Researcher: A histidine on a helix is the landmark of this site. The target is histidine-containing phosphotransfer protein 4-like from Diospyros lotus, and the binder is a 77-residue minibinder.

Target: MDRRQLVSMRQSLFDEGFLGEKFDELRELQDDDFVEEIVTVFFAESAQSIQKIEKECVEITPIDFSKLNTYLHKIKGSCSSIGAKKVLNECLQFRVYCNAGYEEGCKIALQHLKKELSTLKEQLDAYFQHEFPQVRTQVEYWAADGLEY

Starting binder: MTREEKMDQILDYLERWFEEIKERDDIEDKIYMLQFLIAILQVVEMRGEMTEEQYERLMEVLEEAEELLEELLEEAN

Modelled complex:
Amino acid sequence: MDRRQLVSMRQSLFDEGFLGEKFDELRELQDDDFVEEIVTVFFAESAQSIQKIEKECVEITPIDFSKLNTYLHKIKGSCSSIGAKKVLNECLQFRVYCNAGYEEGCKIALQHLKKELSTLKEQLDAYFQHEFPQVRTQVEYWAADGLEY
Amino acid sequence: MTREEKMDQILDYLERWFEEIKERDDIEDKIYMLQFLIAILQVVEMRGEMTEEQYERLMEVLEEAEELLEELLEEAN
């Protein structure tokens, strides 16, 4: 991918609202390896939180909304740190349903959150022009943190 | 840019990130942003290739972040 394509992809990510000012501040370091490492940690930790959220929303009855808020706040914190605006907005909406104790809303919001995370991951994978240490390695990293579903 | 100069810029960024977290109003925001920052600090430590002074800067931020996190978790209870 040439330099014009990379700049165009970055601009598209901002124009579509996937990434905000905090990500641009990170990019100003001009250390792509460091930026990619931060993004890798972001997705690894988000996957752990999603597994716990999914367990609460799908497998456990009744839903423990306090635990759900905790897991959502963790994703919100990392989103704020890297400027993941669309994912952050989904977290905020999900927390509205969670605070209201609205089970059906939480289940719908979970699907929206998963979709936005997956979309962001696809976009950032393409942006870096590197294979993350293989897609399978990324999955193994997330699983190796001791997550049992 | 030299490897040492790149690490100085990374450390400047991480120190500023910690300061920005401390300025937030919401205790839960602080807690979870600190947890993410600590994970990043540990990744940087694992990269290695630092001068003694750079390692001391990194460890000071890490220790201060961990101390603040512990304090905030006690307050949240």
């Amino acid at each position: 991918m040439d330099r014009r394509q990379l700049v165009s992809m970055r601009q598209s990510l901002f124009d579509e609202g996937f990434l905000g000012e905090k990500f641009d501040e990170l990019r100003e370091l001009q250390d792509d390896d460091f930026v990619e490492e931060i993004v890798t940690v972001f997705f690894a930790e988000s996957a752990q939180s999603i597994q716990k959220i999914e367990k609460e929303c799908v497998e456990i009855t009744p839903i423990d909304f306090s635990k759900l808020n905790t897991y959502l706040h963790k994703i919100k914190g990392s989103c704020s740190s890297i400027g993941a605006k669309k994912v952050l907005n989904e977290c905020l909406q999900f927390r509205v349903y969670c605070n209201a104790g609205y089970e059906e809303g939480c289940k719908i919001a979970l699907q929206h959150l998963k979709k936005e995370l997956s979309t962001l991951k696809e976009q950032l994978d393409a942006y870096f022009q590197h294979e993350f240490p293989q897609v399978r390695t990324q999955v193994e990293y997330w699983a190796a943190d001791g997550l049992e579903y | 840019m030299t490897r040492e100069e790149k690490m100085d810029q990374i450390l400047d960024y991480l120190e500023r990130w910690f300061e920005e977290i401390k300025e937030r109003d919401d205790i839960e925001d602080k807690i979870y942003m600190l947890q993410f920052l600590i994970a990043i600090l540990q990744v940087v430590e694992m990269r290695g290739e630092m001068t003694e002074e750079q390692y001391e800067r990194l460890m000071e931020v890490l220790e201060e972040a961990e101390e603040l996190l512990e304090e905030l978790l006690e307050e949240a209870n």

Modeller: That histidine is the target's H73. Every structure and outcome here is predicted, and none has been tested experimentally.

Researcher: Is binding enhanced by swapping the binder's W to Q at position 17 and Y to G at position 32?

Modeller: Yes, predicted binding is enhanced, making this mutant the current lead. On helix 1, W17 lay against the target's S81, whereas Q17 hydrogen bonds to its K22 and E25. On helix 2, G32 gives up tyrosine's packing on target H73 and K74, and binder Q35 now meets K74. Less bulk may let the helix settle closer, but either swap could be responsible.

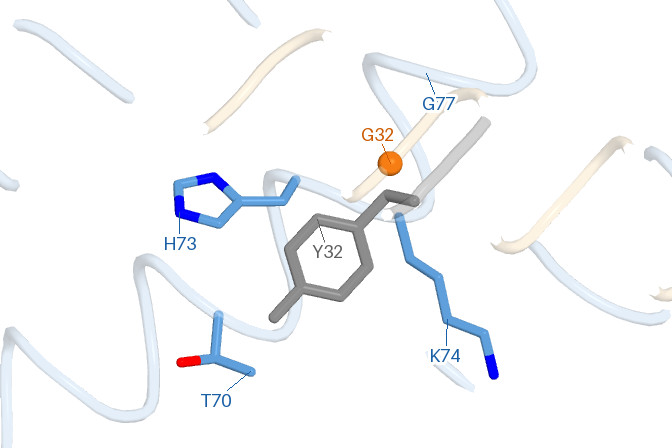
Y to G at position 32 near target H73, K74 and G77, with the old side chain gray, the new orange and target residues blue. Here and below, any dashes link polar atoms that lie close in one sampled model; a bond that most other predictions lack is treated as absent in the text.

Researcher: Good or bad for binding: D to E at position 26 and D to N at position 29?

Modeller: Neither, by prediction, so the lead stays. Loop position 26 keeps its salt bridge to target R95. Neutral N29, on helix 2, loses the bridge to target K76, which therefore looks dispensable.

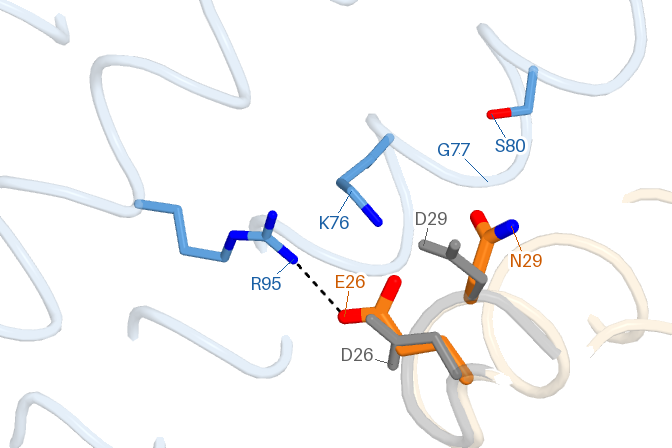
D to N at position 29 and D to E at position 26, with target K76 and R95.

Researcher: With E to L at position 28 and Q to L at position 35, does it bind more tightly than the current lead?

Modeller: No, modelled binding is essentially unchanged. These helix 2 positions still rest on target H73 and K74, respectively. Leucine cannot keep glutamate's links to target N69 and R95, at no apparent net cost.

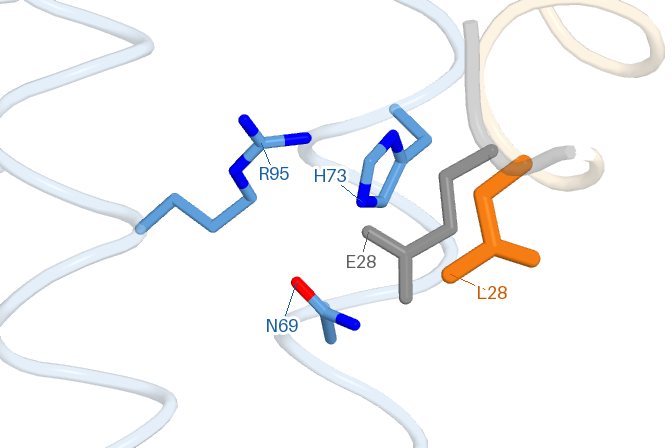
E to L at position 28, with target N69, H73 and R95.

Researcher: G to L at position 32 and F to T at position 36: good idea or bad?

Modeller: Bad idea; predicted affinity drops sharply. F36, on helix 2, filled a pocket lined by target I38, V41, F42, S78, S81 and I82. The mutant cannot be placed reliably, so an emptied pocket or crowding at 32 is only a guess.

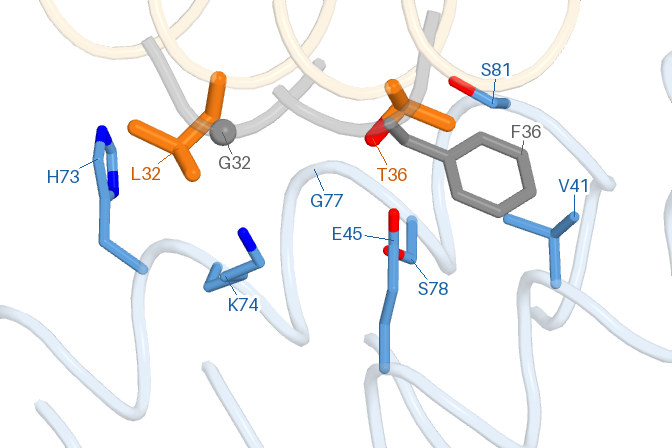
F to T at position 36 and G to L at position 32, with target V41, H73, G77 and S78.

Researcher: Is binding enhanced by Q to D at position 17 and I to E at position 40?

Modeller: No, it is predicted to be greatly diminished. D17 forms a salt bridge with target K22 but loses E25. On helix 2, I40 covered target F34, I38 and V41, while glutamate keeps only I38. A charge on that greasy patch is a plausible cause, though both swaps may contribute.

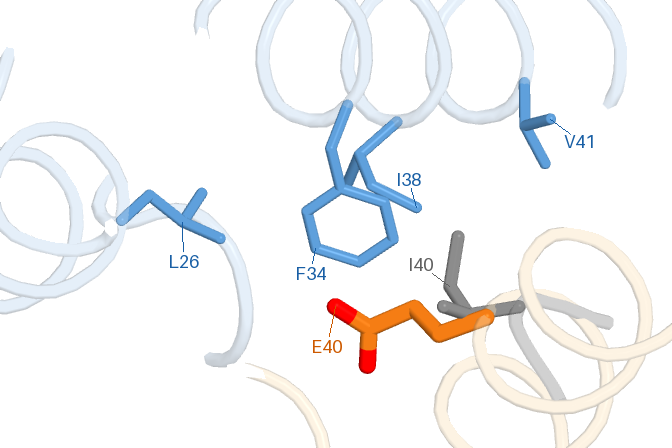
I to E at position 40, with target F34, I38 and V41.

Researcher: Good or bad: Y to V at position 13 and E to Q at position 20?

Modeller: Very bad, in the prediction. Both are on helix 1. Y13 spanned target L26 and L29, but valine reaches only L29. Q20 reduces a salt bridge with target K22 to a hydrogen bond, and binder Q17 loses its hydrogen bonds. The shorter side chain may leave this helix poorly supported.

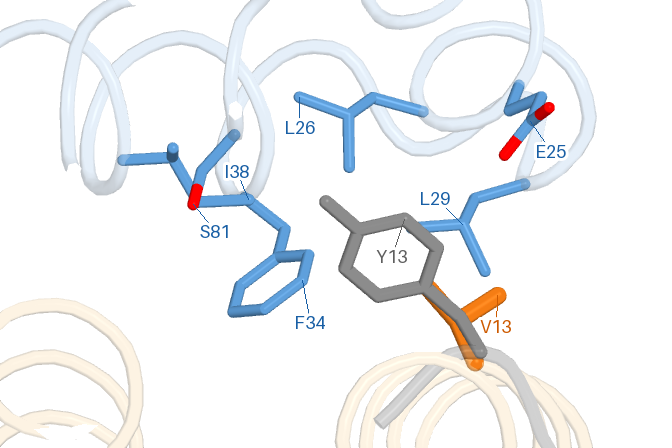
Y to V at position 13, with target L26 and L29.

Researcher: Does E to Q at position 28, with R to M at position 47, bind more tightly?

Modeller: No, computed binding is about the same. Q28 retains only target H73, and M47, on helix 2, drops the salt bridge to target D31. Water probably competes for such outlying charge pairs, limiting their worth.

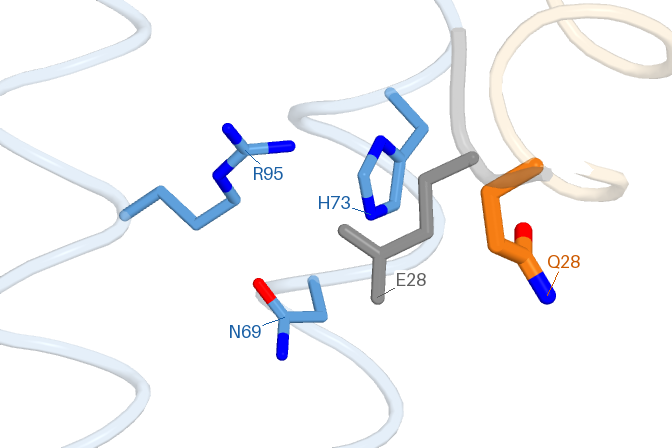
E to Q at position 28, with target N69, H73 and R95.

Researcher: D to Y at position 26 and F to Q at position 36: good idea or bad?

Modeller: Bad idea; expected affinity falls steeply. Y26 leaves target R95. Q36 hydrogen bonds to target S78 but abandons the pocket's hydrophobic walls, which I suspect is the greater loss.

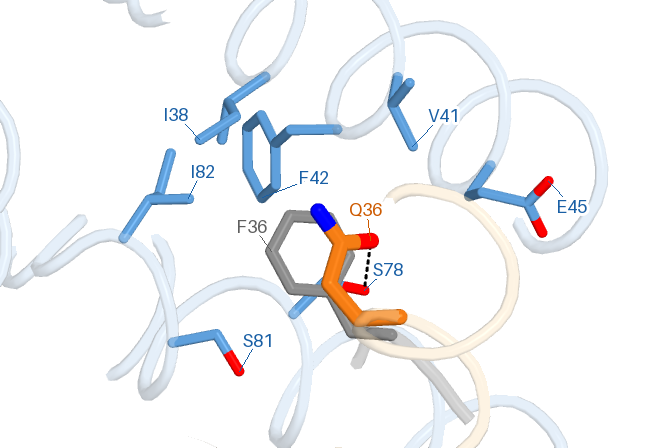
F to Q at position 36, with target I38, F42, S78 and I82.

Researcher: Is binding enhanced by E to Y at position 28 and A to S at position 39?

Modeller: Yes, predicted binding is enhanced, and this becomes the current lead. Y28 rests on target H73, without the links to N69 and R95. On helix 2, A39 only grazed target V41 and E45, whereas serine's hydroxyl hydrogen bonds to E45. Binder Q9 also gains a hydrogen bond to the backbone of the target's E28. Neither swap is tested alone.

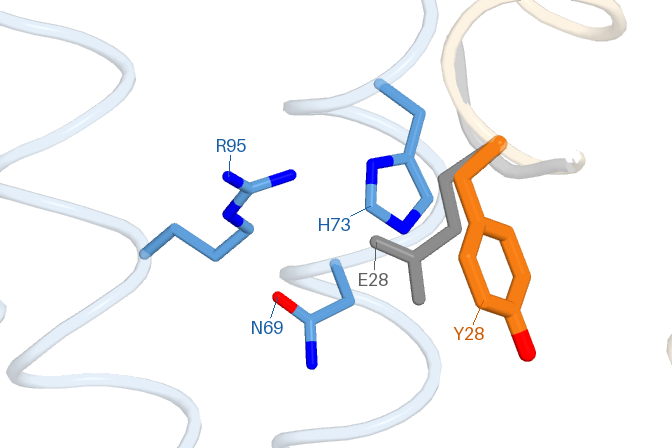
E to Y at position 28, with target N69, H73 and R95.

Researcher: Good or bad: Q to N at position 17 and F to L at position 36?

Modeller: Very bad, as modelled. The shorter N17 loses the hydrogen bonds to target K22 and E25. L36 holds only target V41 and S78, suggesting that being hydrophobic is not enough to fill this pocket.

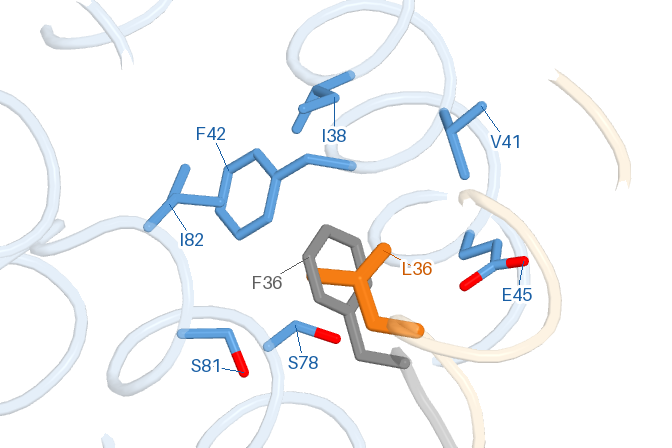
F to L at position 36, with target V41, F42, S78 and I82.

Researcher: Does I to V at position 40, with V to S at position 44, bind more tightly?

Modeller: No, predicted binding is essentially unchanged. V40 still covers target F34 and I38. Further along helix 2, S44 largely lets go of F34, but binder R47 now leans on it. Modest trimming seems tolerable here.

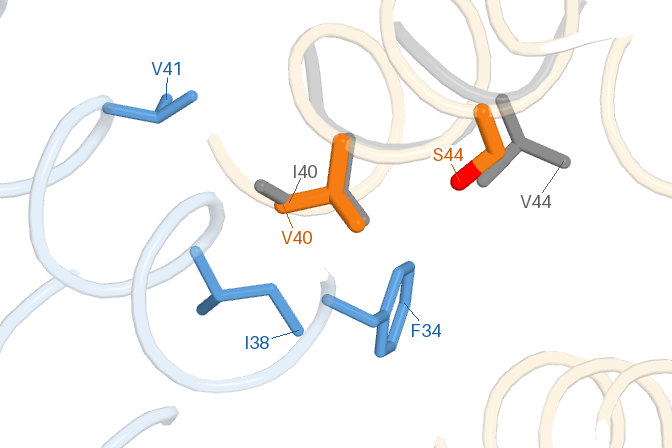
I to V at position 40 and V to S at position 44, with target F34, I38 and V41.

Researcher: M to Y at position 1 and G to E at position 32: good idea or bad?

Modeller: Bad idea; computed binding drops. E32 gains a hydrogen bond to target H73 and a salt bridge to K76. But Y1, at the tip, leaves target Q30, and binder K6 and Q9 lose contacts nearby. Perhaps a side chain at 32 shifts the whole binder.

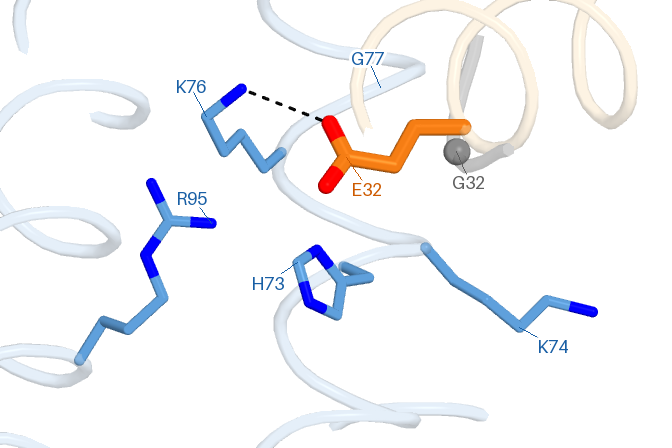
G to E at position 32, with target H73 and K76.

Researcher: Is binding enhanced by R to P at position 3 and Y to K at position 28?

Modeller: No, it is essentially unaltered in the prediction. Position 3, on helix 1, makes no lasting target contact either way, and K28 lies against target H73 as tyrosine did. Binder M1 and K6 lose target Q30, so that contact seems expendable.

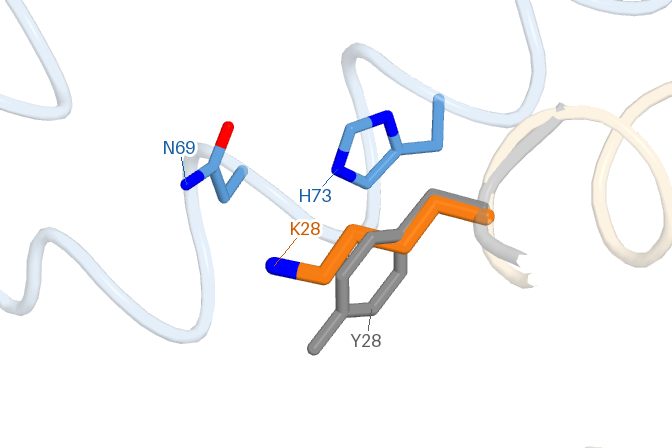
Y to K at position 28, with target N69 and H73.

Researcher: Good or bad: F to V at position 36 and I to Y at position 40?

Modeller: Bad, by prediction. V36 reaches only target G77 and S78. Y40 leaves target F34 and V41 and lies against I38 and S81. Its ring might partly occupy the vacated space, which could explain a milder loss than in earlier mutants at 36.

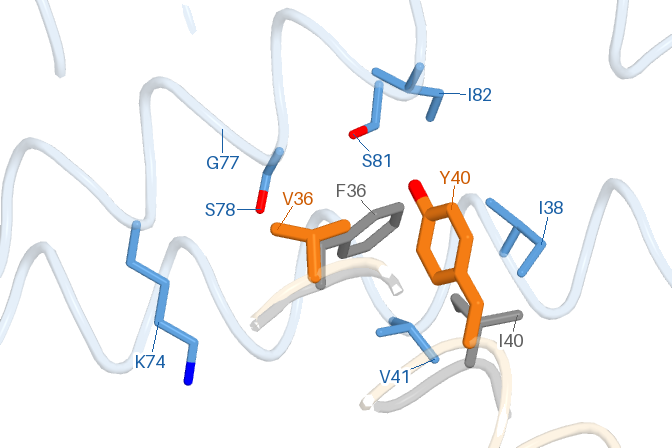
F to V at position 36 and I to Y at position 40, with target I38, V41, S78 and S81.

Researcher: Does Q to A at position 9, with E to L at position 49, bind more tightly?

Modeller: No, modelled binding is about level. A9, on helix 1, cannot hydrogen bond to the backbone of target E28 and Q30, so those bonds appear optional. Loop position 49 stays clear of the target.

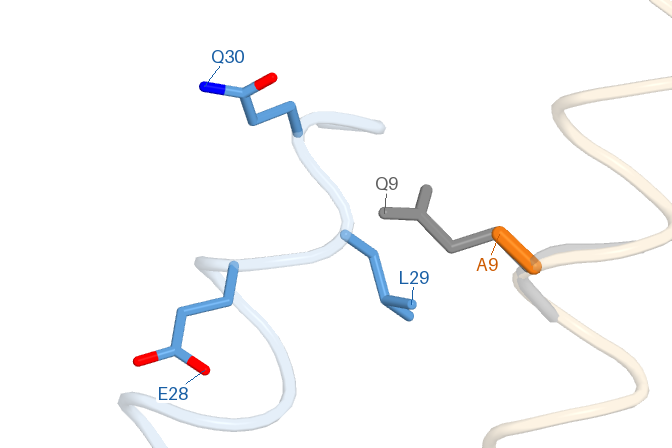
Q to A at position 9, with target E28, L29 and Q30.

Researcher: E to Y at position 20 and Y to H at position 28: good idea or bad?

Modeller: Neither, really; predicted binding holds steady. Y20 loses the salt bridge to target K22 but also removes a negative charge near E25. H28 keeps target H73. Such tolerance at 20 points toward position 13 as the cause of the earlier drop.

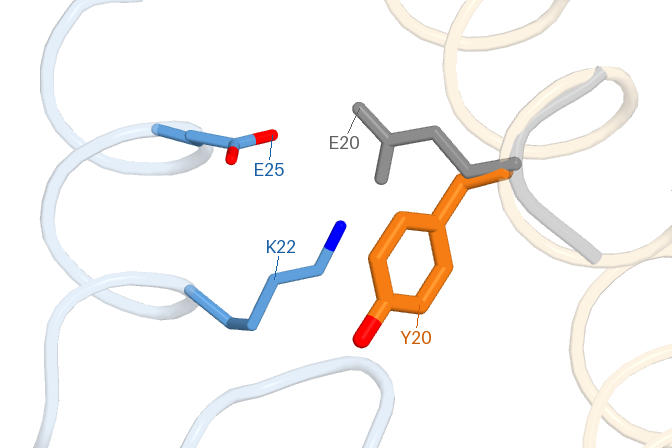
E to Y at position 20, with target K22 and E25.

Researcher: Is binding enhanced by Q to K at position 17 and V to A at position 44?

Modeller: No, computed binding is essentially unaltered. K17 pairs with target E25 but sits near the positive K22, and binder R16 loses its own bridge to E25. These effects may cancel. A44 still touches target F34.

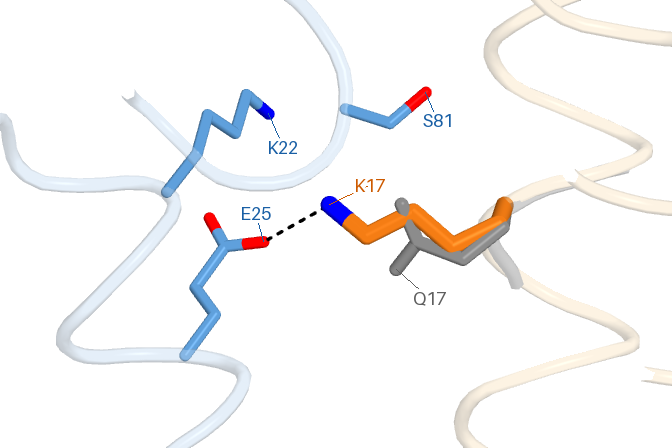
Q to K at position 17, with target K22 and E25.

Researcher: Good or bad: M to H at position 33 and F to N at position 36?

Modeller: Very bad, as predicted. On helix 2, H33 keeps methionine's contacts with target G77 and S80 and adds a hydrogen bond to S80. N36 hydrogen bonds to target E45, S78 and S81, yet leaves the hydrophobic lining. Polar bonds apparently cannot replace the buried ring.

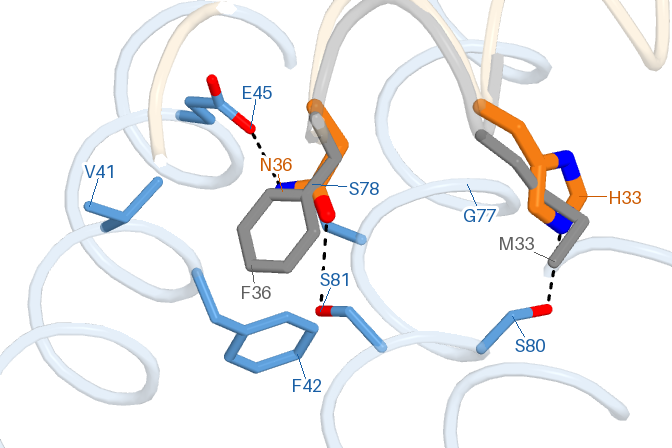
F to N at position 36 and M to H at position 33, with target E45, S78, S80 and S81.

Researcher: Does K to L at position 6, with Y to W at position 13, bind more tightly?

Modeller: No, expected binding is essentially unchanged. L6, on helix 1, keeps target Q30 but loses D31. W13 retains target L26 and L29 and extends to F34 and I38, so a bigger ring fits without clear benefit.

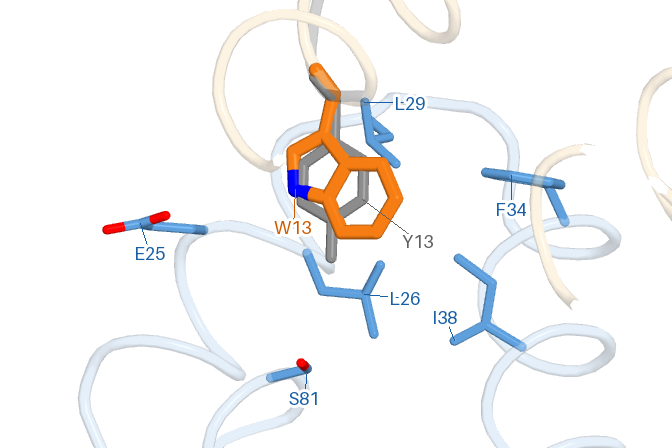
Y to W at position 13, with target L26, L29, F34 and I38.

Researcher: Which design comes out best?

Modeller: The current lead, carrying W to Q at position 17, Y to G at position 32, E to Y at position 28 and A to S at position 39. It is predicted to bind far better than the start, with a confidently modelled interface.

Final binder: MTREEKMDQILDYLERQFEEIKERDDIYDKIGMLQFLISILQVVEMRGEMTEEQYERLMEVLEEAEELLEELLEEAN

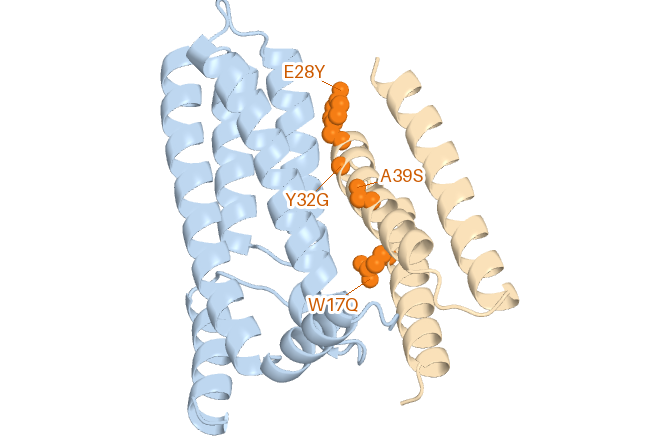
The final complex, with the target pale blue, the binder pale orange and side chains that differ from the start as orange spheres.

Researcher: What does this target want from a binder?

Modeller: The predictions favor a well-filled hydrophobic core, though paired swaps make each position's role an inference. Foremost is phenylalanine at binder position 36, in the pocket between target I38, F42 and I82; every mutant replacing it fares worse. Beside it they favor isoleucine or valine at 40, over target F34 and I38, and a large aromatic at 13, over target L26 and L29.

Around that core they favor glycine at 32, a long polar side chain at 17 near target K22 and E25, and serine at 39 facing target E45. Position 28 accepts many side chains against target H73, which hints that serine drives the gain it shares with tyrosine. Outlying salt bridges seem to matter little. The predictions argue against shrinking 13 or 36, putting charge at 40, adding bulk at 32, or trading core packing for hydrogen bonds.